# Swapping side chains in a minibinder against a NifU domain

The target is the NIF system FeS cluster assembly NifU N-terminal domain-containing protein.

Target sequence: MSDISKLYSEKVMDHFQHPHNMGKVEDCSGKGRVGNPVCGDLMELQIKVEKSPSADGGKEIITDAKFQTFGCGAAIATSSMLTDLIIGKTIEEAKKVSNQAIIEALGGLPPVKRHCSVLAEEALEKAINDYLEVKKKGRIKI

Starting binder: DDTIDRAIDRIMELKDRYYDEFLKFEMYLFHGAGPGSSDEDEEAFRTLLRALREMRDIVEEFLEDEDLDEEDREFFRAFKRRIERMIREVERAQ

Backbone model:
Amino acid sequence: MSDISKLYSEKVMDHFQHPHNMGKVEDCSGKGRVGNPVCGDLMELQIKVEKSPSADGGKEIITDAKFQTFGCGAAIATSSMLTDLIIGKTIEEAKKVSNQAIIEALGGLPPVKRHCSVLAEEALEKAINDYLEVKKKGRIKI
Amino acid sequence: DDTIDRAIDRIMELKDRYYDEFLKFEMYLFHGAGPGSSDEDEEAFRTLLRALREMRDIVEEFLEDEDLDEEDREFFRAFKRRIERMIREVERAQ
Repeated sequence: MSDISKLYSEKVMDHFQHPHNMGKVEDCSGKGRVGNPVCGDLMELQIKVEKSPSADGGKEIITDAKFQTFGCGAAIATSSMLTDLIIGKTIEEAKKVSNQAIIEALGGLPPVKRHCSVLAEEALEKAINDYLEVKKKGRIKI
Repeated sequence: DDTIDRAIDRIMELKDRYYDEFLKFEMYLFHGAGPGSSDEDEEAFRTLLRALREMRDIVEEFLEDEDLDEEDREFFRAFKRRIERMIREVERAQ
């Protein structure tokens, strides 16, 4: 355990000690909850989506994102970095955020901790899909 | 469905409420048997232990629900094992 902590980058340690956007989003537009049945890690991501009022054609923008995570420091850091990477992005841009992009933004993760970024990627996918399903139902109002 | 969400919300509320205690323990693990605990650290670890035991109780109660599908049951068994491992680690740190 102590040997693995020596491999944490400064960004991992900063995001672990000072996580960004931990909590819940009021009246969130989409929610993704993911658990890993092997390690027992759990993550929930909530996003708020609004149409941009700018000249970019009213694209849908993630205006807020918050997370809750039960896991180690790497899990907290990956969740925290994920929210930094997606706030301000369009839904299409956010879909491109991969586990590798999260790892790179953090300056790397020890190999045994890389599953944390996969969990974060999966939570993001579920949150976006949840939003799109709610939006689809709202547009097809019966 | 409401039962699963309520169990998760209760666990996450405990995690958020005692985040400082979780952070202190994670930092202890990073340093190994580094600088000895203060009285403040000992109190934090006792508080964390109580929180972890409450989380375990929530998961155990949820696992007694016979309507739980097998996928969710497998996850909560793994989650319980993770909580129990943390309990043992905190106990060894004291």

Nothing here rests on measurement: every structure and every outcome is a computed prediction.

## Tyrosine in place of Ile8, glutamate in place of Leu23, leucine in place of Met27, valine in place of Phe30

How do these swaps in the binder's first helix compare with the starting design, our initial incumbent?

Together they are predicted to be harmful. Tyr8 adds hydrogen bonds to the target's backbone at Glu44 and Gln68, but Leu27 loses the target's Met13 and Gln17, and Val30 loses its Met13 and Phe16. Glu23 also sets a charge against the target's Phe16. Poorer cover of this greasy patch may be the cost, though no one swap can be blamed.

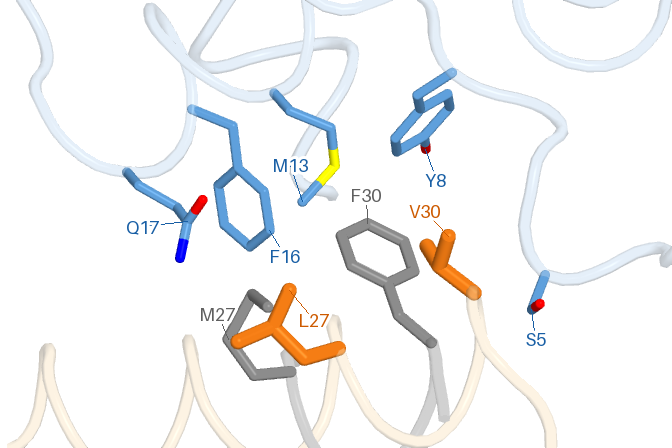
Valine in place of Phe30 and leucine in place of Met27 near the target's Tyr8, Met13 and Phe16, with old side chains gray, new ones orange and target residues blue. The close-ups each come from a single predicted structure, whose polar contacts are dashed; the text counts only contacts that most of the models share.

## Aspartate in place of Glu13

What does a shorter acid do in the first helix?

Predicted binding is stronger, and this design becomes the incumbent. Glu13 has no steady partner, whereas Asp13 forms a salt bridge with the target's Lys24. The shorter side chain probably holds its charge in a better position.

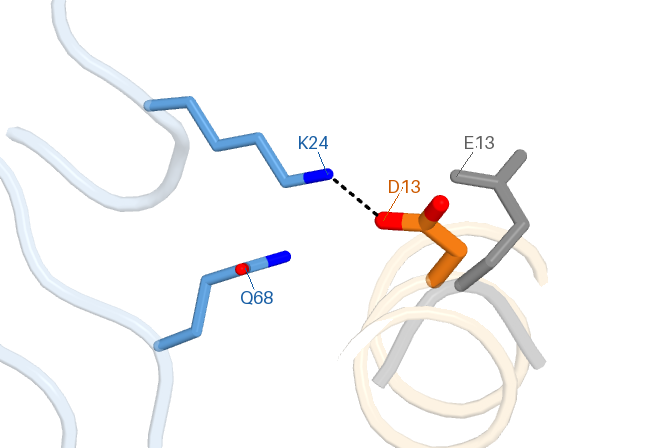
Aspartate in place of Glu13, with the target's Lys24 and Gln68.

## Glutamate in place of Lys15

What follows from reversing this first-helix charge?

The swap is predicted to be damaging. Lys15 hydrogen-bonds to the backbone of the target's Thr69; Glu15 bonds to that of Phe70 instead, and the binder's Ile83 loses touch with Phe70. The site may prefer a hydrogen-bond donor, which a charged glutamate is not.

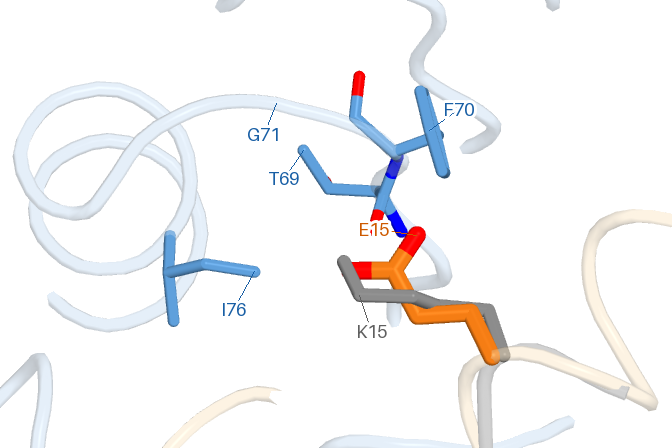
Glutamate in place of Lys15, beside the target's Thr69 and Phe70.

## Methionine in place of Leu23

How does an unbranched side chain fare here?

Predicted binding hardly moves, so the incumbent stays. Both residues lie against the target's Phe16 and Gln17. Nearby, the binder's Glu26 gains contacts with the target's Cys72 and Gly73, while its Ile83 leaves the target's Phe70.

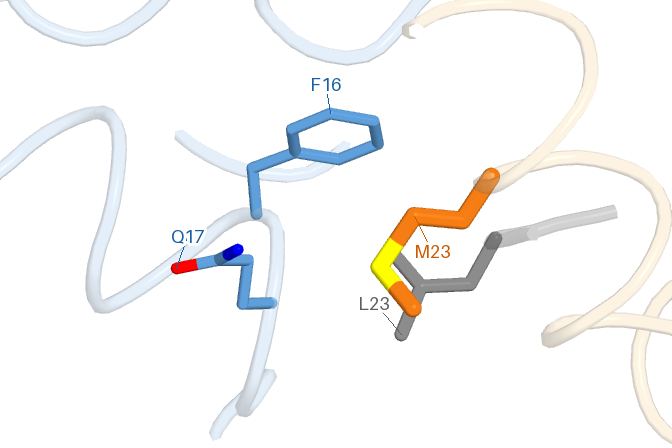
Methionine in place of Leu23, with the target's Phe16 and Gln17.

## Tyrosine in place of Phe79

What does an added hydroxyl do in the binder's third helix?

This step comes out far behind in the prediction. Phe79 rests on the target's Leu42 and Phe70, while Tyr79 keeps Phe70 and trades Leu42 for Gly40. The hydroxyl finds no hydrogen bond to the target, so burying it is probably costly.

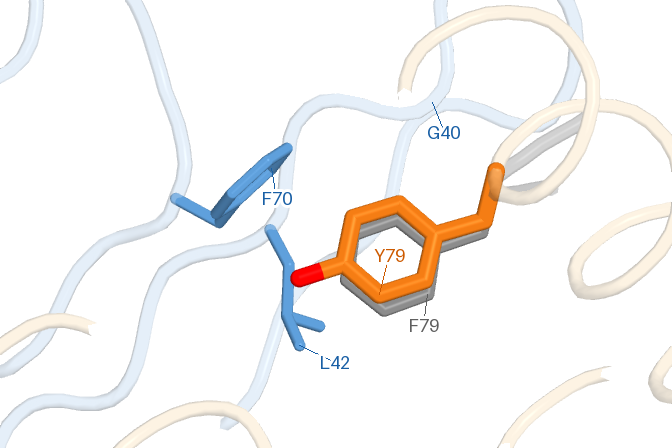
Tyrosine in place of Phe79, among the target's Gly40, Leu42 and Phe70.

## Isoleucine in place of Phe79

And a smaller hydrocarbon at the same position?

It is predicted to be tolerated, without displacing the incumbent. Ile79 touches only the target's Gly40, while the binder's Ile11 picks up the target's Phe70. Since isoleucine also gives up Leu42, tyrosine's penalty more likely stems from its polarity or length than from that lost contact.

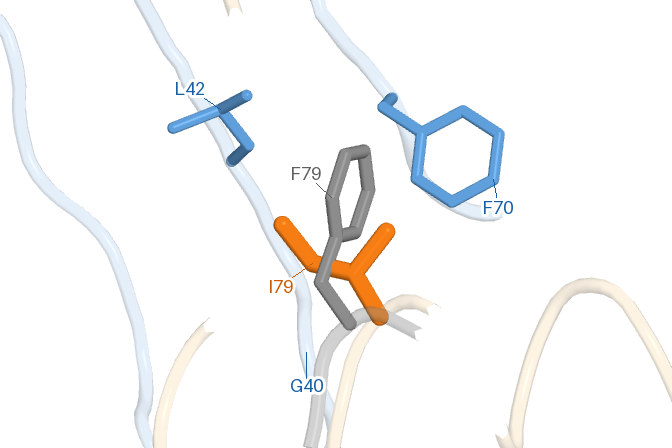
Isoleucine in place of Phe79, with the target's Gly40, Leu42 and Phe70.

## Tryptophan in place of Met86

How does a large ring fare farther along the third helix?

Predicted binding is weaker. Trp86 keeps methionine's contact with the target's Phe70 and adds Gly71. The contacts do not explain the loss, though the rigid ring may fit awkwardly.

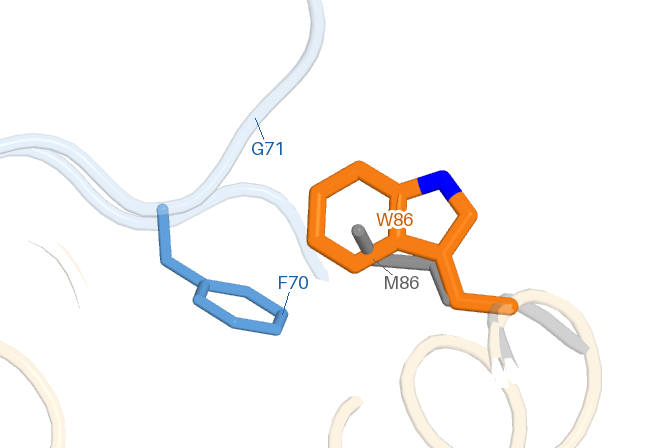
Tryptophan in place of Met86, beside the target's Phe70 and Gly71.

## Serine in place of Asp1

Does the charge on the binder's first residue matter?

Removing it is predicted to be harmless but no improvement, and Asp1 stays. Neither residue makes steady contact with the target.

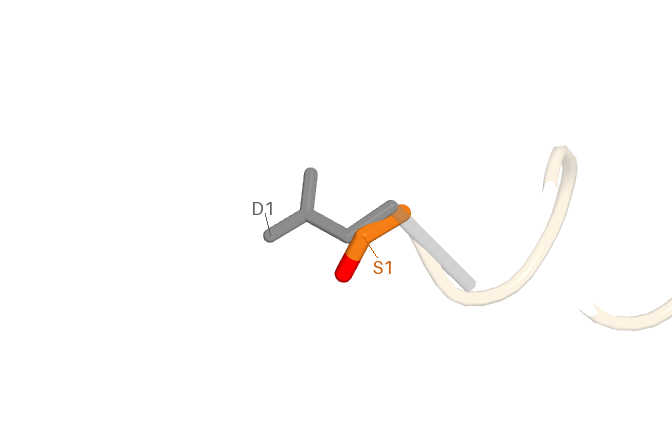
Serine in place of Asp1, with no target residue near enough to draw.

## Leucine in place of Tyr19

What happens when this first-helix aromatic becomes aliphatic?

The design falls behind in the prediction. Tyr19 hydrogen-bonds to the backbone of the target's Phe16 and nestles against Pro19, Met22 and Ile76. Leucine retains only Met22, suggesting that the site needs tyrosine's reach, its hydroxyl or both.

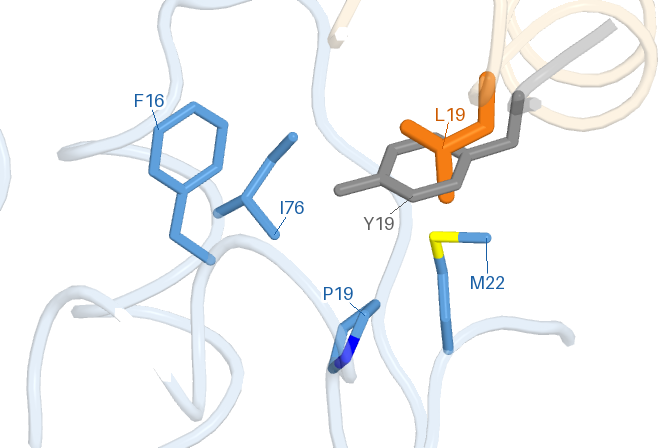
Leucine in place of Tyr19, with the target's Phe16, Pro19, Met22 and Ile76.

## Valine in place of Ile4, leucine in place of Met27, methionine in place of Phe30, valine in place of Arg82

What is the net effect of these swaps across the first and third helices?

Predicted binding is about the same, and none is carried forward from this step. Val4, like isoleucine, only grazes the target's Arg33. Leu27 meets the target's Met13 region loosely, and Met30 keeps the target's Tyr8 and Phe16 but loses Ser5 and Met13. Val82 gives up arginine's contacts, including a salt bridge to the target's Asp41, and touches Val38 instead. Gains and losses may be cancelling.

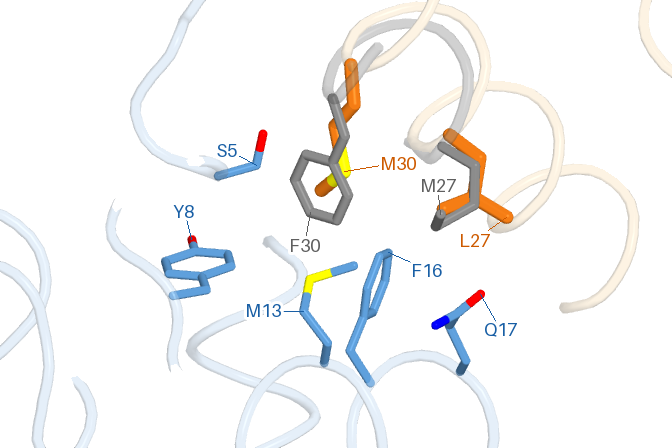
Methionine in place of Phe30 and leucine in place of Met27, near the target's Tyr8, Met13 and Phe16.

## Methionine in place of Phe30

What does this swap do alone?

It is predicted to be advantageous and joins the incumbent. Met30 touches the same target residues as the ring it replaces: Ser5, Tyr8, Met13 and Phe16. The contacts therefore offer no explanation, but a flexible chain may settle more comfortably among them.

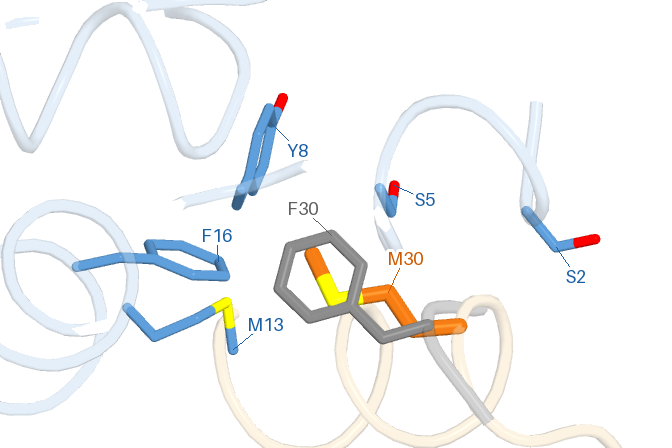
Methionine in place of Phe30, with the target's Ser5, Tyr8, Met13 and Phe16.

## Glutamate in place of Ile8 and of Met12, asparagine in place of Asp13, leucine in place of Phe75

How does the binder respond to three first-helix swaps and one in the third?

Predicted binding is far weaker, and no reliable bound arrangement emerges. In the incumbent, Ile8, Met12 and Phe75 all cover the target's Leu42, and Asp13 pairs with its Lys24. Putting two acids on that nonpolar spot, near the target's Glu44, while neutralizing position 13 is a plausible cause, but the effects cannot be separated.

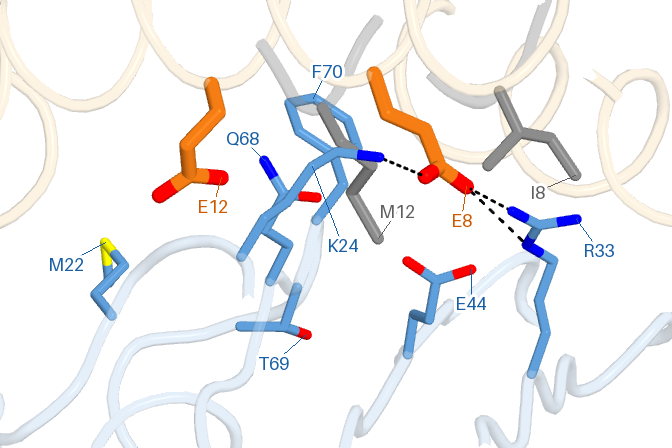
Glutamate in place of both Met12 and Ile8, with the target's Arg33, Glu44, Gln68 and Phe70.

## Leucine in place of Met12, histidine in place of Lys15, threonine in place of Asp16, methionine in place of Leu23

How does this set along the first helix fare?

It comes out ahead in the prediction, and all four swaps enter the incumbent. Leu12 keeps the target's Leu42 and Gln68 while releasing Met43 and Thr69. His15 preserves the hydrogen bond to the target's Thr69 backbone, Thr16 the one to Gln68, and Met23 the packing against Phe16 and Gln17. The binder's Phe22 now reaches the target's Phe70, and its Glu26 reaches Cys72 and Gly73.

The helix may simply sit better. Methionine at 23 made no predicted difference alone, and the other swaps are not tested singly.

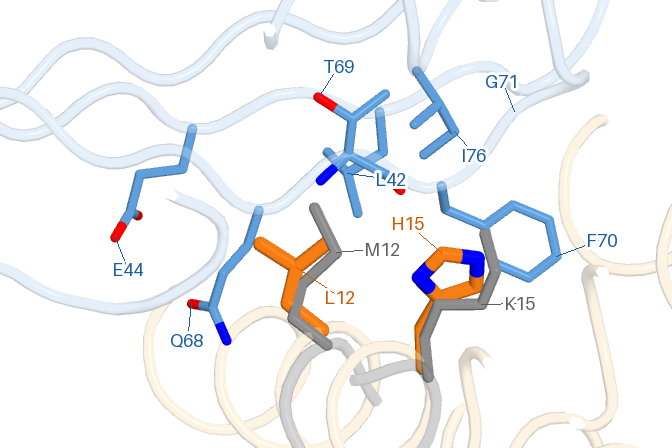
Leucine in place of Met12 and histidine in place of Lys15, with the target's Leu42, Gln68, Thr69 and Phe70.

## Tyrosine in place of His31

What does a larger ring do late in the first helix?

The prediction is essentially level, so His31 remains. Histidine has no steady target contact, and tyrosine merely brushes the target's Met13, probably too lightly to matter.

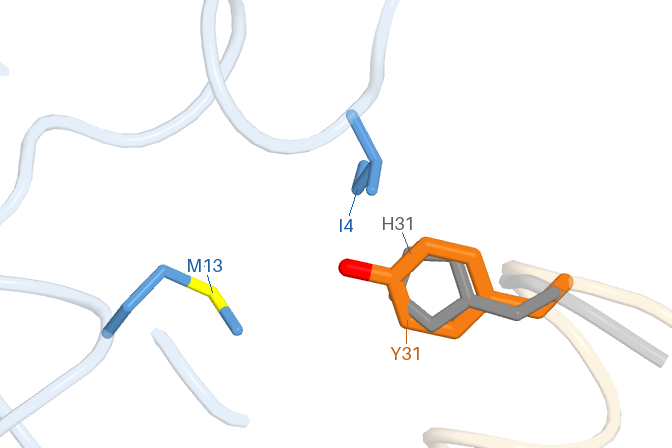
Tyrosine in place of His31, near the target's Ile4 and Met13.

## Leucine in place of Met27

How does this swap behave without companions?

It is predicted to be tolerated, and the incumbent keeps Met27. Leucine loses the target's Met13 but holds Phe16 and Gln17, which seems to suffice.

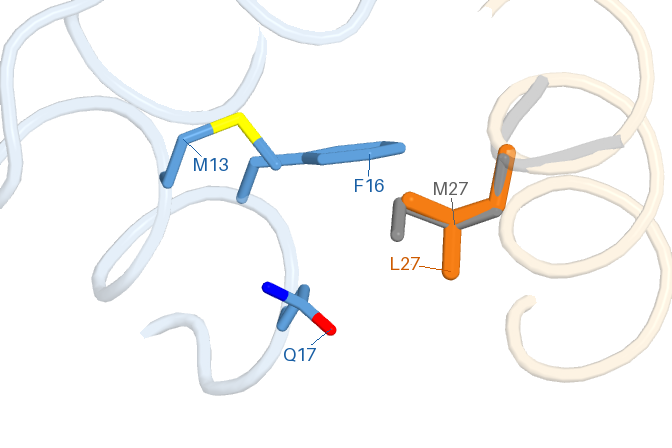
Leucine in place of Met27, with the target's Met13, Phe16 and Gln17.

## Proline in place of Gly36

What comes of stiffening a binder loop?

Predicted binding is much the same, and glycine stays. Neither residue has a steady partner on the target.

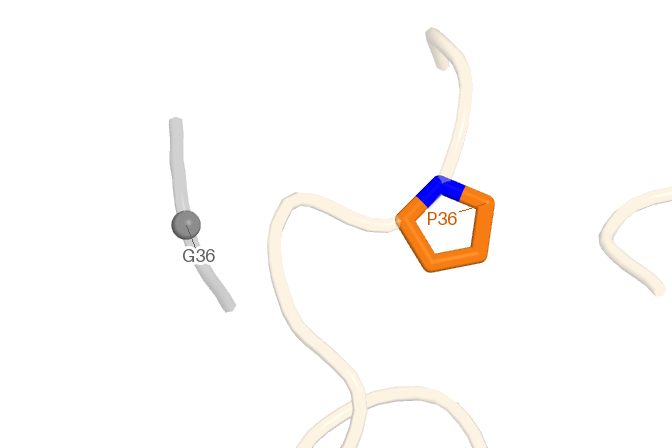
Proline in place of Gly36, with the old binder laid onto the new pose and no target residue near enough to draw.

## Methionine in place of Phe79

How does a flexible chain compare with this third-helix ring?

The swap is predicted to be harmless, leaving the incumbent unchanged. Met79 keeps the target's Phe70 and touches Leu42 instead of Gly40. As with isoleucine, being nonpolar seems to matter more than being aromatic.

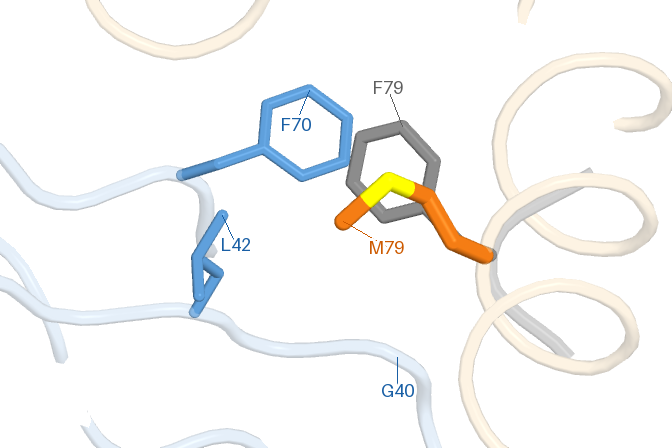
Methionine in place of Phe79, among the target's Gly40, Leu42 and Phe70.

## Glutamine in place of Ile8

What does a neutral polar residue do early in the first helix?

It draws level in the prediction, so Ile8 is retained. Gln8 still lies against the target's Arg33 and Leu42 and adds a hydrogen bond to Arg33, which may offset its less greasy surface.

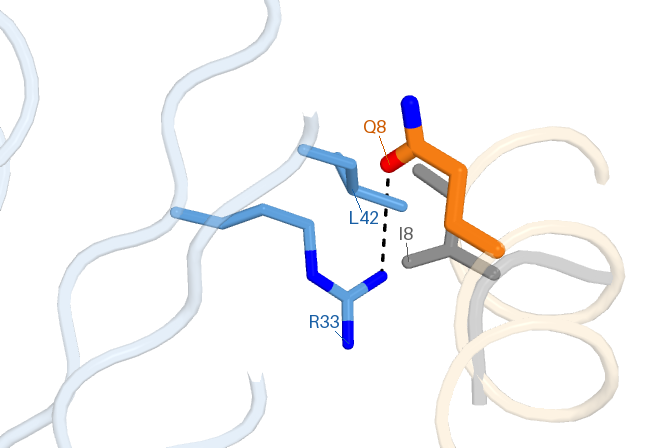
Glutamine in place of Ile8, with the target's Arg33 and Leu42.

## The best design

The best design carries Leu12, Asp13, His15, Thr16, Met23 and Met30. It comes out far ahead of the start in the prediction, with a confidently modelled interface.

Final binder: DDTIDRAIDRILDLHTRYYDEFMKFEMYLMHGAGPGSSDEDEEAFRTLLRALREMRDIVEEFLEDEDLDEEDREFFRAFKRRIERMIREVERAQ

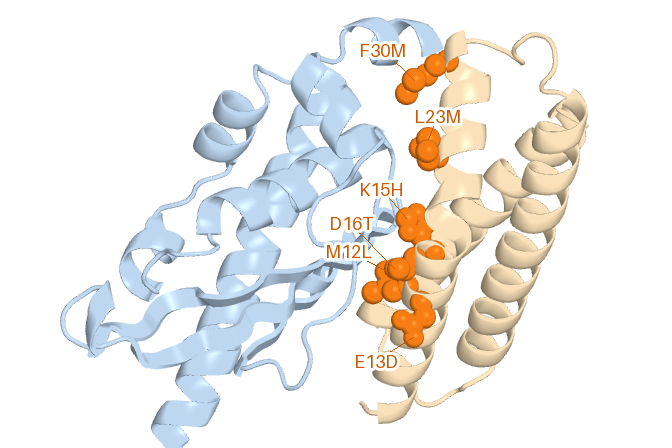
The final complex, with the target pale blue, the binder pale orange and side chains that differ from the start as orange spheres.

## What this target wants

The predictions favor nonpolar cover over two areas. The target's Leu42 and Phe70 are covered by the binder's Ile8, Leu12, Phe22, Met55, Phe75, Phe79, Ile83 and Met86, with isoleucine or methionine also acceptable at 79 and glutamine at 8. The patch around the target's Phe16 takes tyrosine at binder position 19, methionine or leucine at 23 and 27, and methionine at 30.

Among polar contacts, the predictions favor aspartate at binder position 13, facing the target's Lys24, and a donor at 15 for its Thr69 backbone. The best model also bonds the binder's Thr16 to Gln68, Asp5 and Asp9 to Arg33, and Arg82 to Asp41, though none of these is tested alone.

The predictions argue against tyrosine at binder position 79, tryptophan at 86, leucine at 19 and glutamate at 15. Less certainly, since these swaps come only in groups, they also disfavor acids at 8, 12 and 23 and a small side chain at 30.